# Varying a minibinder against a tick protein

Our target was a reverse transcriptase zinc-binding domain-containing protein from Ixodidae.

Target sequence: MPVRPSVKSFFFQLHTNTLPVKTWLEERGISVPWSVNCSLCNKPETVEHAFIECWDAVFHWDILQRTLRKDLPITPYGIRFLPTLNEDTVPYDMFMLLSLHCLWKSRMDVRHMELNPRPVREYFIESLCYMKALYSLQEDEPPWMNVLNELVNLKRF

Starting minibinder, 79 residues: MKLSKEEKKEIIEEAYDELKDEMAEKQVEDGYYEDKEEFLENRESFEIIREIVVKNFESGDKKYFFNETKKLLKYQFIN

Computed backbone of the complex, before any changes:
Amino acid sequence: MPVRPSVKSFFFQLHTNTLPVKTWLEERGISVPWSVNCSLCNKPETVEHAFIECWDAVFHWDILQRTLRKDLPITPYGIRFLPTLNEDTVPYDMFMLLSLHCLWKSRMDVRHMELNPRPVREYFIESLCYMKALYSLQEDEPPWMNVLNELVNLKRF
Amino acid sequence: MKLSKEEKKEIIEEAYDELKDEMAEKQVEDGYYEDKEEFLENRESFEIIREIVVKNFESGDKKYFFNETKKLLKYQFIN
């Protein structure tokens, strides 16, 4: 899967249950500023909450699935193992992985009290633009490039 | 205490009405819309968001649900 090293490192932590969500940090005795609850809502920040249940994740996944016209395996198993079939040569597993990474980056902006935290959609569009630039340099353009173009145009949500 | 779908829709609309001018101003500033009237006339994105909130979010009371809806709209449209 042609993704940046930072995305690979992130997924390794998610896959192995070592991603430092607030409840993971608390279980290890690491002080969590303010609370173990998600900054976007008042529920504990678990992996399942951060990537499936919180409203930023719910919105992102709903919009993505509407655009792709594809039901994705948005479950605890699905986010760890990416068990998607790449039918019609569309790399649904790559889109899920990029989505998960962008959800994490946006959440880290809020946790680190960034002055202008970026929403998931901005990170995701940036990731898609990078992918589009990479594949535009290839001799054989992938047949799913029109799907990527459609996703990049999600600016008005 | 559960809110009905109609009660949720009303509360979401009230939150939108409270925030819509600020949302429009930010969306124009960021270049997504040409002017505020274009944003205010385009309810398609808001209706999708309303549908998602009604479908997925449970609230105990009206005040809590109203405040959570405002946080969501600010995140989605104001940043």
């Amino acid at each position: 899967m042609p993704v940046r090293p930072s995305v690979k490192s992130f997924f390794f932590q998610l896959h192995t249950n070592t991603l430092p969500v607030k409840t993971w940090l608390e279980e290890r005795g690491i002080s969590v500023p303010w609370s173990v609850n998600c900054s976007l809502c008042n529920k504990p920040e678990t992996v399942e909450h951060a990537f499936i249940e919180c409203w930023d994740a719910v919105f992102h996944w709903d919009i993505l699935q509407r655009t792709l016209r594809k039901d994705l395996p948005i479950t605890p198993y699905g986010i760890r193992f990416l068990p998607t079939l790449n039918e019609d040569t569309v790399p649904y597993d790559m889109f899920m992985l990029l989505s998960l990474h962008c959800l994490w980056k946006s959440r880290m902006d809020v946790r680190h009290m960034e002055l202008n935290p970026r929403p998931v959609r901005e990170y995701f569009i940036e990731s898609l633009c990078y992918m589009k630039a990479l594949y535009s340099l290839q001799e054989d353009e992938p047949p799913w490039m029109n799907v990527l173009n459609e996703l990049v145009n999600l600016k008005r949500f | 205490m559960k809110l009905s779908k109609e009660e949720k829709k009303e509360i979401i609309e009230e939150a939108y009405d409270e925030l819509k001018d600020e949302m429009a101003e930010k969306q124009v500033e960021d270049g997504y819309y040409e002017d505020k009237e274009e944003f205010l006339e385009n309810r398609e994105s808001f209706e999708i968001i309303r549908e998602i909130v009604v479908k997925n979010f449970e609230s105990g009371d009206k005040k809590y649900f109203f405040n959570e809806t405002k946080k969501l709209l600010k995140y989605q449209f104001i940043n």

None of these binders was made or tested, so every structure and every effect on binding is a computed prediction.

## The third helix and the surrounding scaffold

We began with Ile52Arg, in the binder's third helix. The parent, meaning the best design so far, was the starting sequence, and it had no reliable placement on the target, so Ile52 had no known partner. It seemed that Ile52Arg, when placed in the parent, was unfavorable to predicted binding. The variant could not be placed reliably either. Trading a hydrophobic side chain for a long, charged one may have cost some packing.

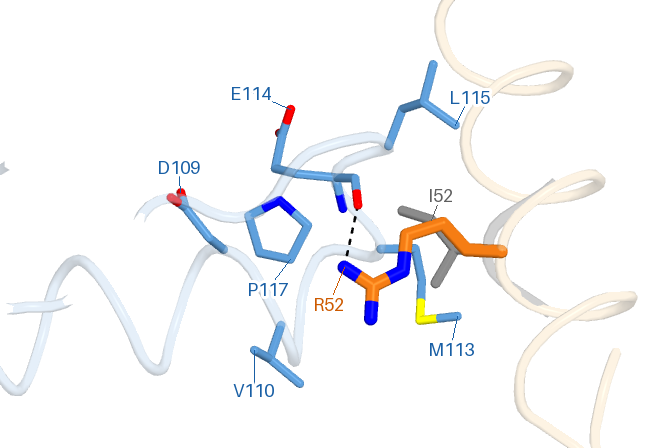
Ile52Arg near target Val110, Met113 and Glu114, with the old binder laid onto the new pose, the old side chain gray, the new one orange and target residues blue. These views use one predicted model apiece and draw its polar contacts as dashes; the text counts only contacts that most of the models share.

Round two tried Tyr33Gln/Glu51Trp/Leu72Val, in a loop, the third helix and the fourth helix respectively, all without established contacts. In comparison to the parent, this binder showed a loss of predicted affinity. Its position stayed uncertain. Two side chains shrank while another grew, and we could not tell which change mattered.

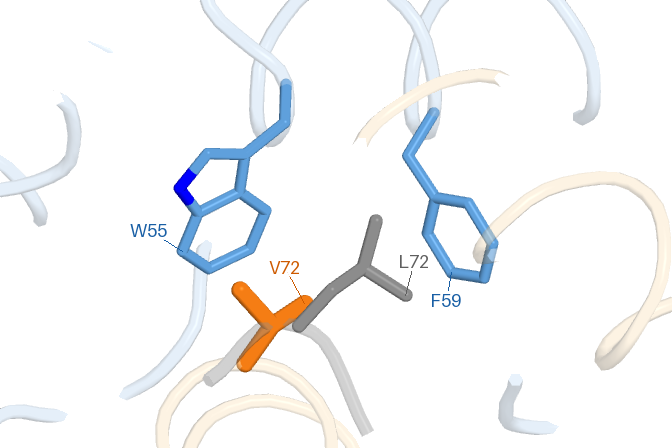
Leu72Val with target Trp55 and Phe59.

Next came Glu22Leu, at a first-helix glutamate with no known partner. The binder bearing it was predicted to engage the target less tightly than the parent did. Leucine generally suits a helix, and there were no dependable contacts to explain the loss.

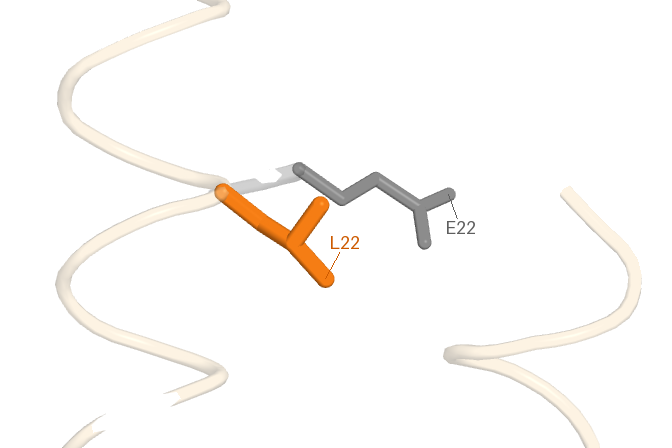
Glu22Leu, with the old binder laid onto the new pose and no target residue near enough to draw.

Round four returned to the third helix with Glu51His/Val53Ala, again at residues whose partners were unknown. For this binder, the modelled association was disfavored relative to the parent. No clear binding mode emerged. The missing negative charge or the smaller hydrophobic side chain could each have contributed.

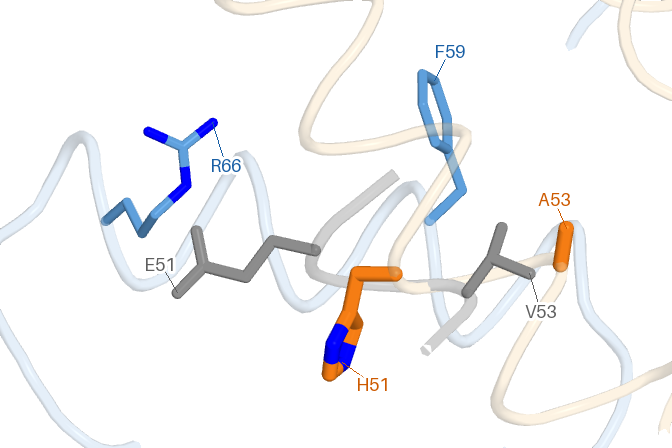
Glu51His/Val53Ala with target Phe59 and Arg66.

Round five tried Tyr33Thr, replacing a ring with no assigned contacts in the loop after the binder's first helix. This mutation seemed inconsequential for predicted binding, and the parent was kept. Threonine left the placement unresolved, so we learned little about what the ring might do in a well-formed interface.

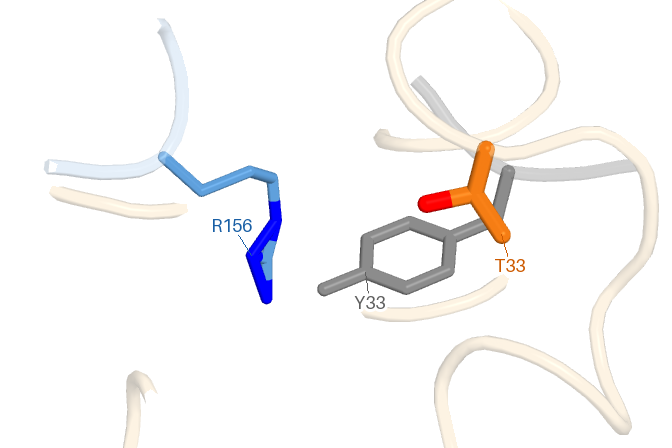
Tyr33Thr with target Arg156.

In round six, Ile49Leu/Ile52Leu/Leu72Glu reshaped two third-helix side chains and put an acid in the fourth helix. What the old residues touched was uncertain. Compared with the parent, this binder lost predicted affinity. It also lacked a trustworthy pose. Glutamate in place of leucine was the most drastic change chemically, but even moving a branch, as from isoleucine to leucine, can disturb packing.

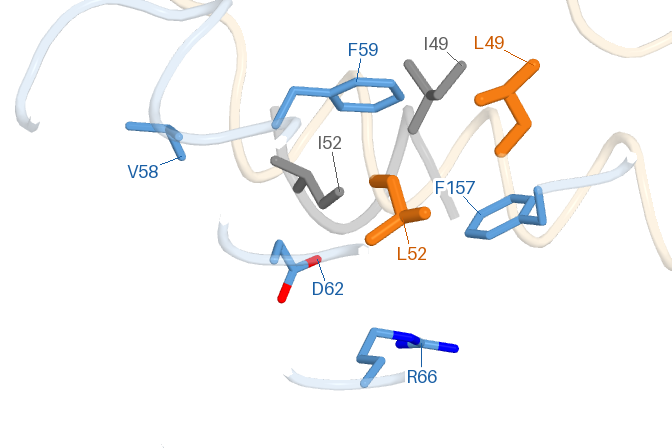
Ile49Leu/Ile52Leu with target Val58, Phe59, Asp62, Arg66 and Phe157.

## The loops and their neighboring helices

Round seven brought Glu51Ala/Phe57Trp/Tyr64Ile, spanning the third helix, the following loop and the fourth helix, with no parent contacts to guide us. The binder bearing these mutations was expected to engage the target less tightly than the parent did. Its placement remained doubtful, and the effects of a lost charge, a larger ring and a removed ring could not be separated.

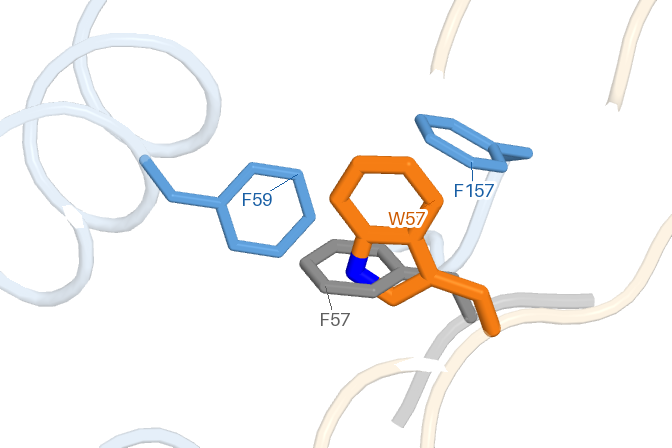
Phe57Trp with target Phe59 and Phe157, the old binder laid onto the new pose.

Round eight combined two first-helix mutations with another at that loop position, in Glu14Lys/Lys20Ile/Phe57Ile. None of the old residues had a defined partner. The computed association was disfavored relative to the parent, again without a settled pose. Both variants that replaced the binder's Phe57 had fallen behind, hinting that phenylalanine suited the loop, though each carried other mutations too.

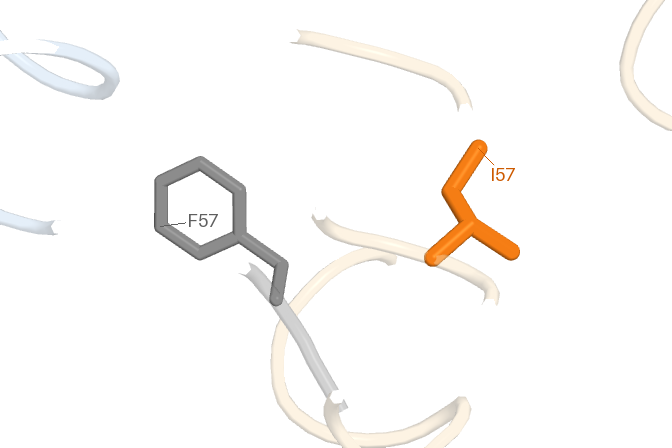
Phe57Ile, with the old binder overlaid on the new pose and no target residue within drawing range.

What about Glu51Trp alone? Round nine isolated this third-helix mutation, with the glutamate's contacts still unknown. Placed in the parent, it seemed unfavorable to predicted binding. We had no credible interface to inspect, but tryptophan, histidine and alanine here had all appeared in weaker variants. Losing the acid was a plausible common cause.

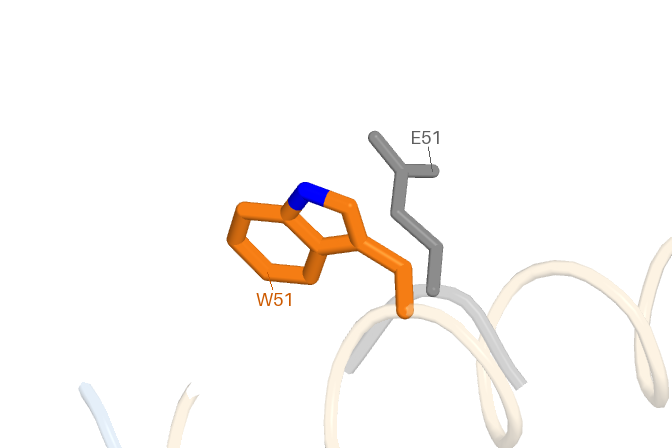
Glu51Trp, with the old binder laid onto the new pose and no target residue close enough to show.

Round ten tried Glu38Thr/Asn79Asp, removing an acid from the second helix and adding one at the binder's C-terminus. Neither old residue had identifiable contacts. In comparison to the parent, this binder showed a loss of computed affinity. Net charge was unchanged, so the location of the charge may have mattered, but the pose was too uncertain to say.

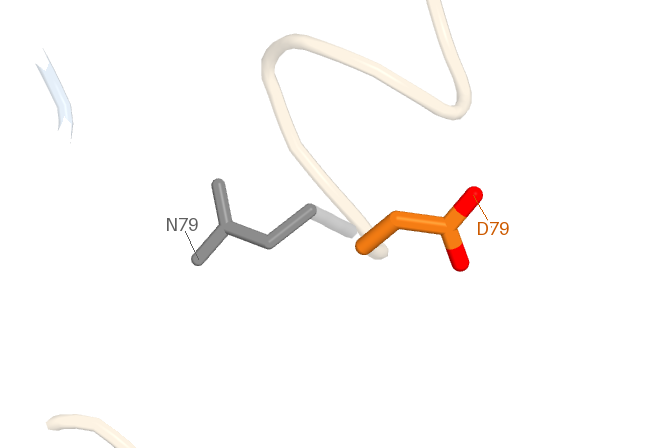
Asn79Asp, with the old binder superposed on the new pose and no target residue near enough to draw.

Round eleven made Asn42Glu, at a residue of unknown contacts between the second and third helices. The binder bearing it was predicted to engage the target about as tightly as the parent did. The added charge did not settle the pose, and the starting sequence remained our parent.

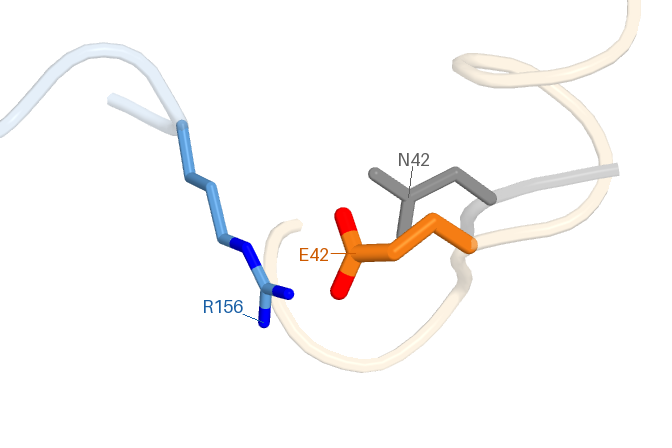
Asn42Glu with target Arg156.

## The end of the first helix and its adjoining loop

Round twelve reversed a charge with Asp30Lys, at a first-helix aspartate with no established partner. For this binder, the predicted association was strongly favored over the parent, and it became the new parent.

Now we had a pose we could read. The binder's Lys30 lay against target Glu122 and formed a salt bridge with it. An aspartate there would probably have been repelled by that glutamate, so the mutation likely turned a repulsion into an attraction. Because nothing else was mutated, the large gain belonged to this one position.

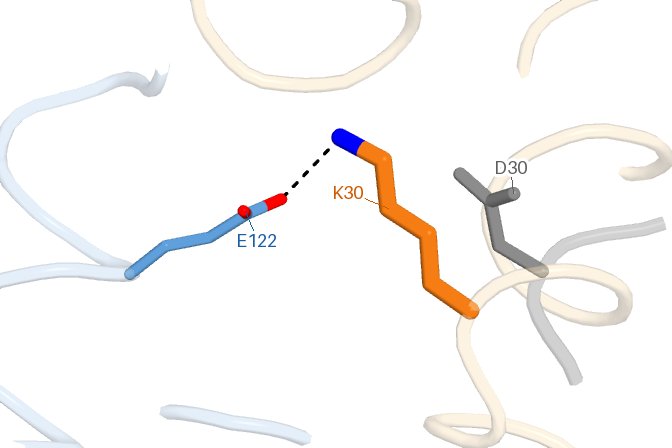
Asp30Lys with target Glu122.

Round thirteen added Tyr32Glu/Leu72Phe. In the parent, loop residue Tyr32 rested against target Glu122 and Lys155 and made a backbone hydrogen bond to target Arg156. The binder's Leu72, in the fourth helix, sat against target Trp55 and Phe59. The pair seemed favorable to predicted binding, and both mutations were carried forward.

Phe72 kept the same aromatic partners, whereas Glu32 only grazed target Arg121, Lys155 and Arg156. Elsewhere, binder Phe57 gained packing with target Val58, and binder Glu68 gained a hydrogen bond to target Trp55. There were costs too: binder Lys30 lost its packing against target Glu122, and binder Gln76 lost its contacts with target Phe59 and Arg121. Perhaps a better fit of phenylalanine against the two rings outweighed a weakened loop, but neither mutation was tried alone.

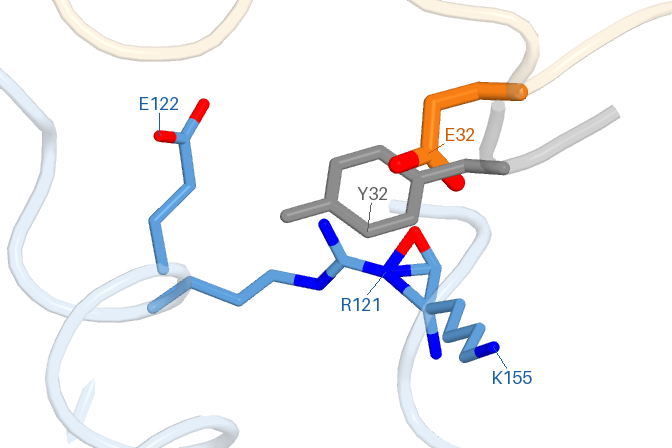
Tyr32Glu with target Arg121, Glu122 and Lys155.

## The surface around target Trp55

Round fourteen tried Tyr33Trp/Lys71Met. The binder's Tyr33 lay against target Arg156 and hydrogen-bonded to its backbone, while Lys71, in the binder's fourth helix, leaned on target Trp55. The binder bearing both mutations was predicted to engage the target less tightly than the parent did, and it was set aside.

Trp33 still contacted target Arg156 but lost the hydrogen bond, and Met71 merely brushed target Leu40 and Trp55. Binder Tyr75 also lost its hydrogen bond to the backbone of target Val120. The more hydrophobic pair apparently gave up polar contacts without gaining useful packing in return.

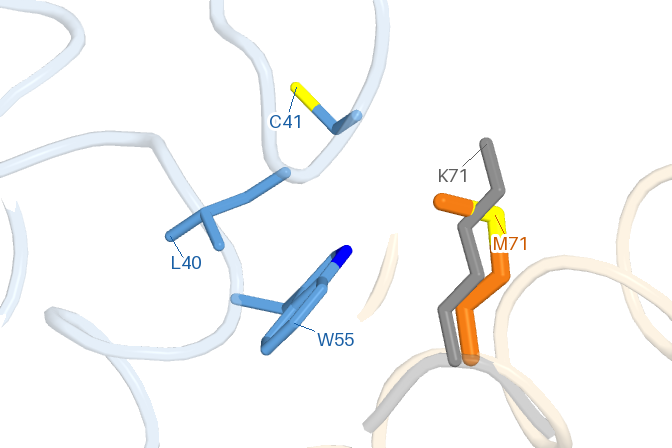
Lys71Met with target Leu40, Cys41 and Trp55.

Round fifteen made Glu32Tyr/Asn56Arg/Glu68Gln. In the parent, Glu32 had only its glancing contacts. Asn56, in the binder's third helix, touched target Val58 and hydrogen-bonded to target Asp62, and Glu68, in the fourth, hydrogen-bonded to target Trp55. The binder bearing all three was predicted to engage the target more tightly than the parent did, and it took over as parent.

The restored Tyr32 recovered its packing with target Glu122 and Lys155 and its backbone hydrogen bond to target Arg156. Arg56 stayed against target Val58 and formed a salt bridge with target Asp62, while binder Lys55 lost its own bridge to that acid. Gln68 only skimmed target Leu40, Cys41 and Trp55. Elsewhere in the binder, Lys30 regained its packing with target Glu122, Lys71 gained hydrogen bonds to the backbone of target Ser39 and Leu40, and Tyr75 lost its packing with that leucine. The restored loop and the new arginine pairing were both plausible contributors, though we could not divide the credit.

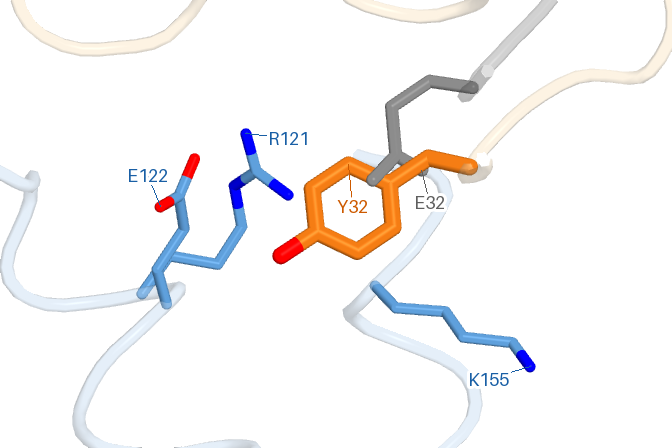
Glu32Tyr with target Arg121, Glu122 and Lys155.

Round sixteen tried Arg56Asp/Gln68Phe/Lys71Arg. Recall that in the parent, Arg56 met target Val58 and Asp62, Gln68 made little contact, and Lys71 bonded to the backbone of target Ser39 and Leu40 while lying against target Leu40 and Trp55. For this binder, the predicted association was strongly disfavored relative to the parent, which we kept.

Asp56 paired with target Lys43 in place of the old partners, and Phe68 settled against target Trp55, but Arg71 held no consistent contact. Binder Glu44 and Ile48 gained packing with target Phe157 and Phe59 respectively. However, binder Ile52 lost contact with target Asp62 and Ile63, and binder Glu58 lost its salt bridge to target Lys43. An acid near target Asp62 may have upset the charge pairing, and arginine may have fitted poorly where lysine had reached the backbone. The added packing evidently did not compensate.

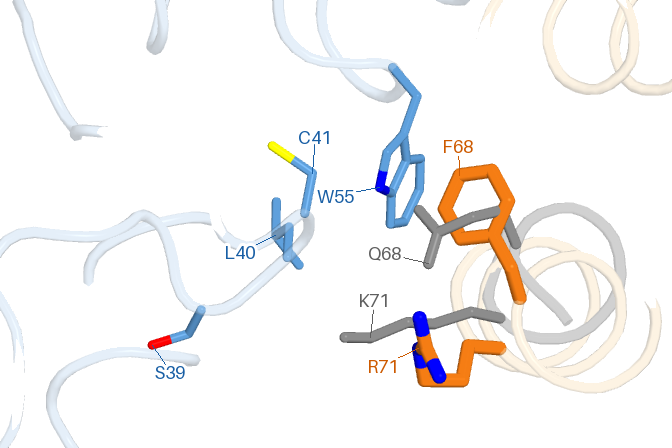
Gln68Phe/Lys71Arg with target Ser39, Leu40, Cys41 and Trp55.

## The whole interface

The best design in the series came from round fifteen. It differed from the start by Asp30Lys/Asn56Arg/Glu68Gln/Leu72Phe, ranked far above it in predicted binding, and had a confidently modelled interface.

Final sequence: MKLSKEEKKEIIEEAYDELKDEMAEKQVEKGYYEDKEEFLENRESFEIIREIVVKRFESGDKKYFFNQTKKFLKYQFIN

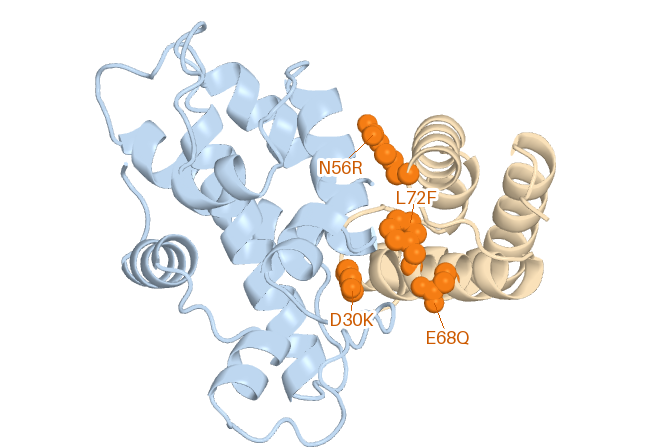
The final complex, with the target pale blue, the binder pale orange and the side chains that differ from the start as orange spheres.

So what did this target want? First, the predictions favored complementary charges. The clearest case was lysine at binder position 30, opposite target Glu122. Arginine at 56 paired with target Asp62, while binder glutamates at 38, 51 and 58 met target Arg156, Arg66 and Lys43 respectively.

They also favored a hydrophobic center. Binder Phe57, Phe72 and Tyr75 gathered around target Trp55, and binder Ile48, Ile49, Ile52 and Phe77 covered the patch containing target Phe59, Ile63 and Phe157. Around that center, they favored residues that combined packing with hydrogen bonds: tyrosines at binder positions 32 and 33, and lysine at 71. These preferences rested largely on modelled contacts and combined mutations, so they were less certain than the one at position 30.

Finally, the predictions argued against an acid at binder position 30, arginine at 52, tryptophan at 51 and, for no evident reason, leucine at 22. More tentatively, they discouraged an acid at 56, a small or charged side chain at 72, and methionine or arginine at 71. They favored keeping the hydrophobic center covered and meeting the target's surrounding charges with opposite ones.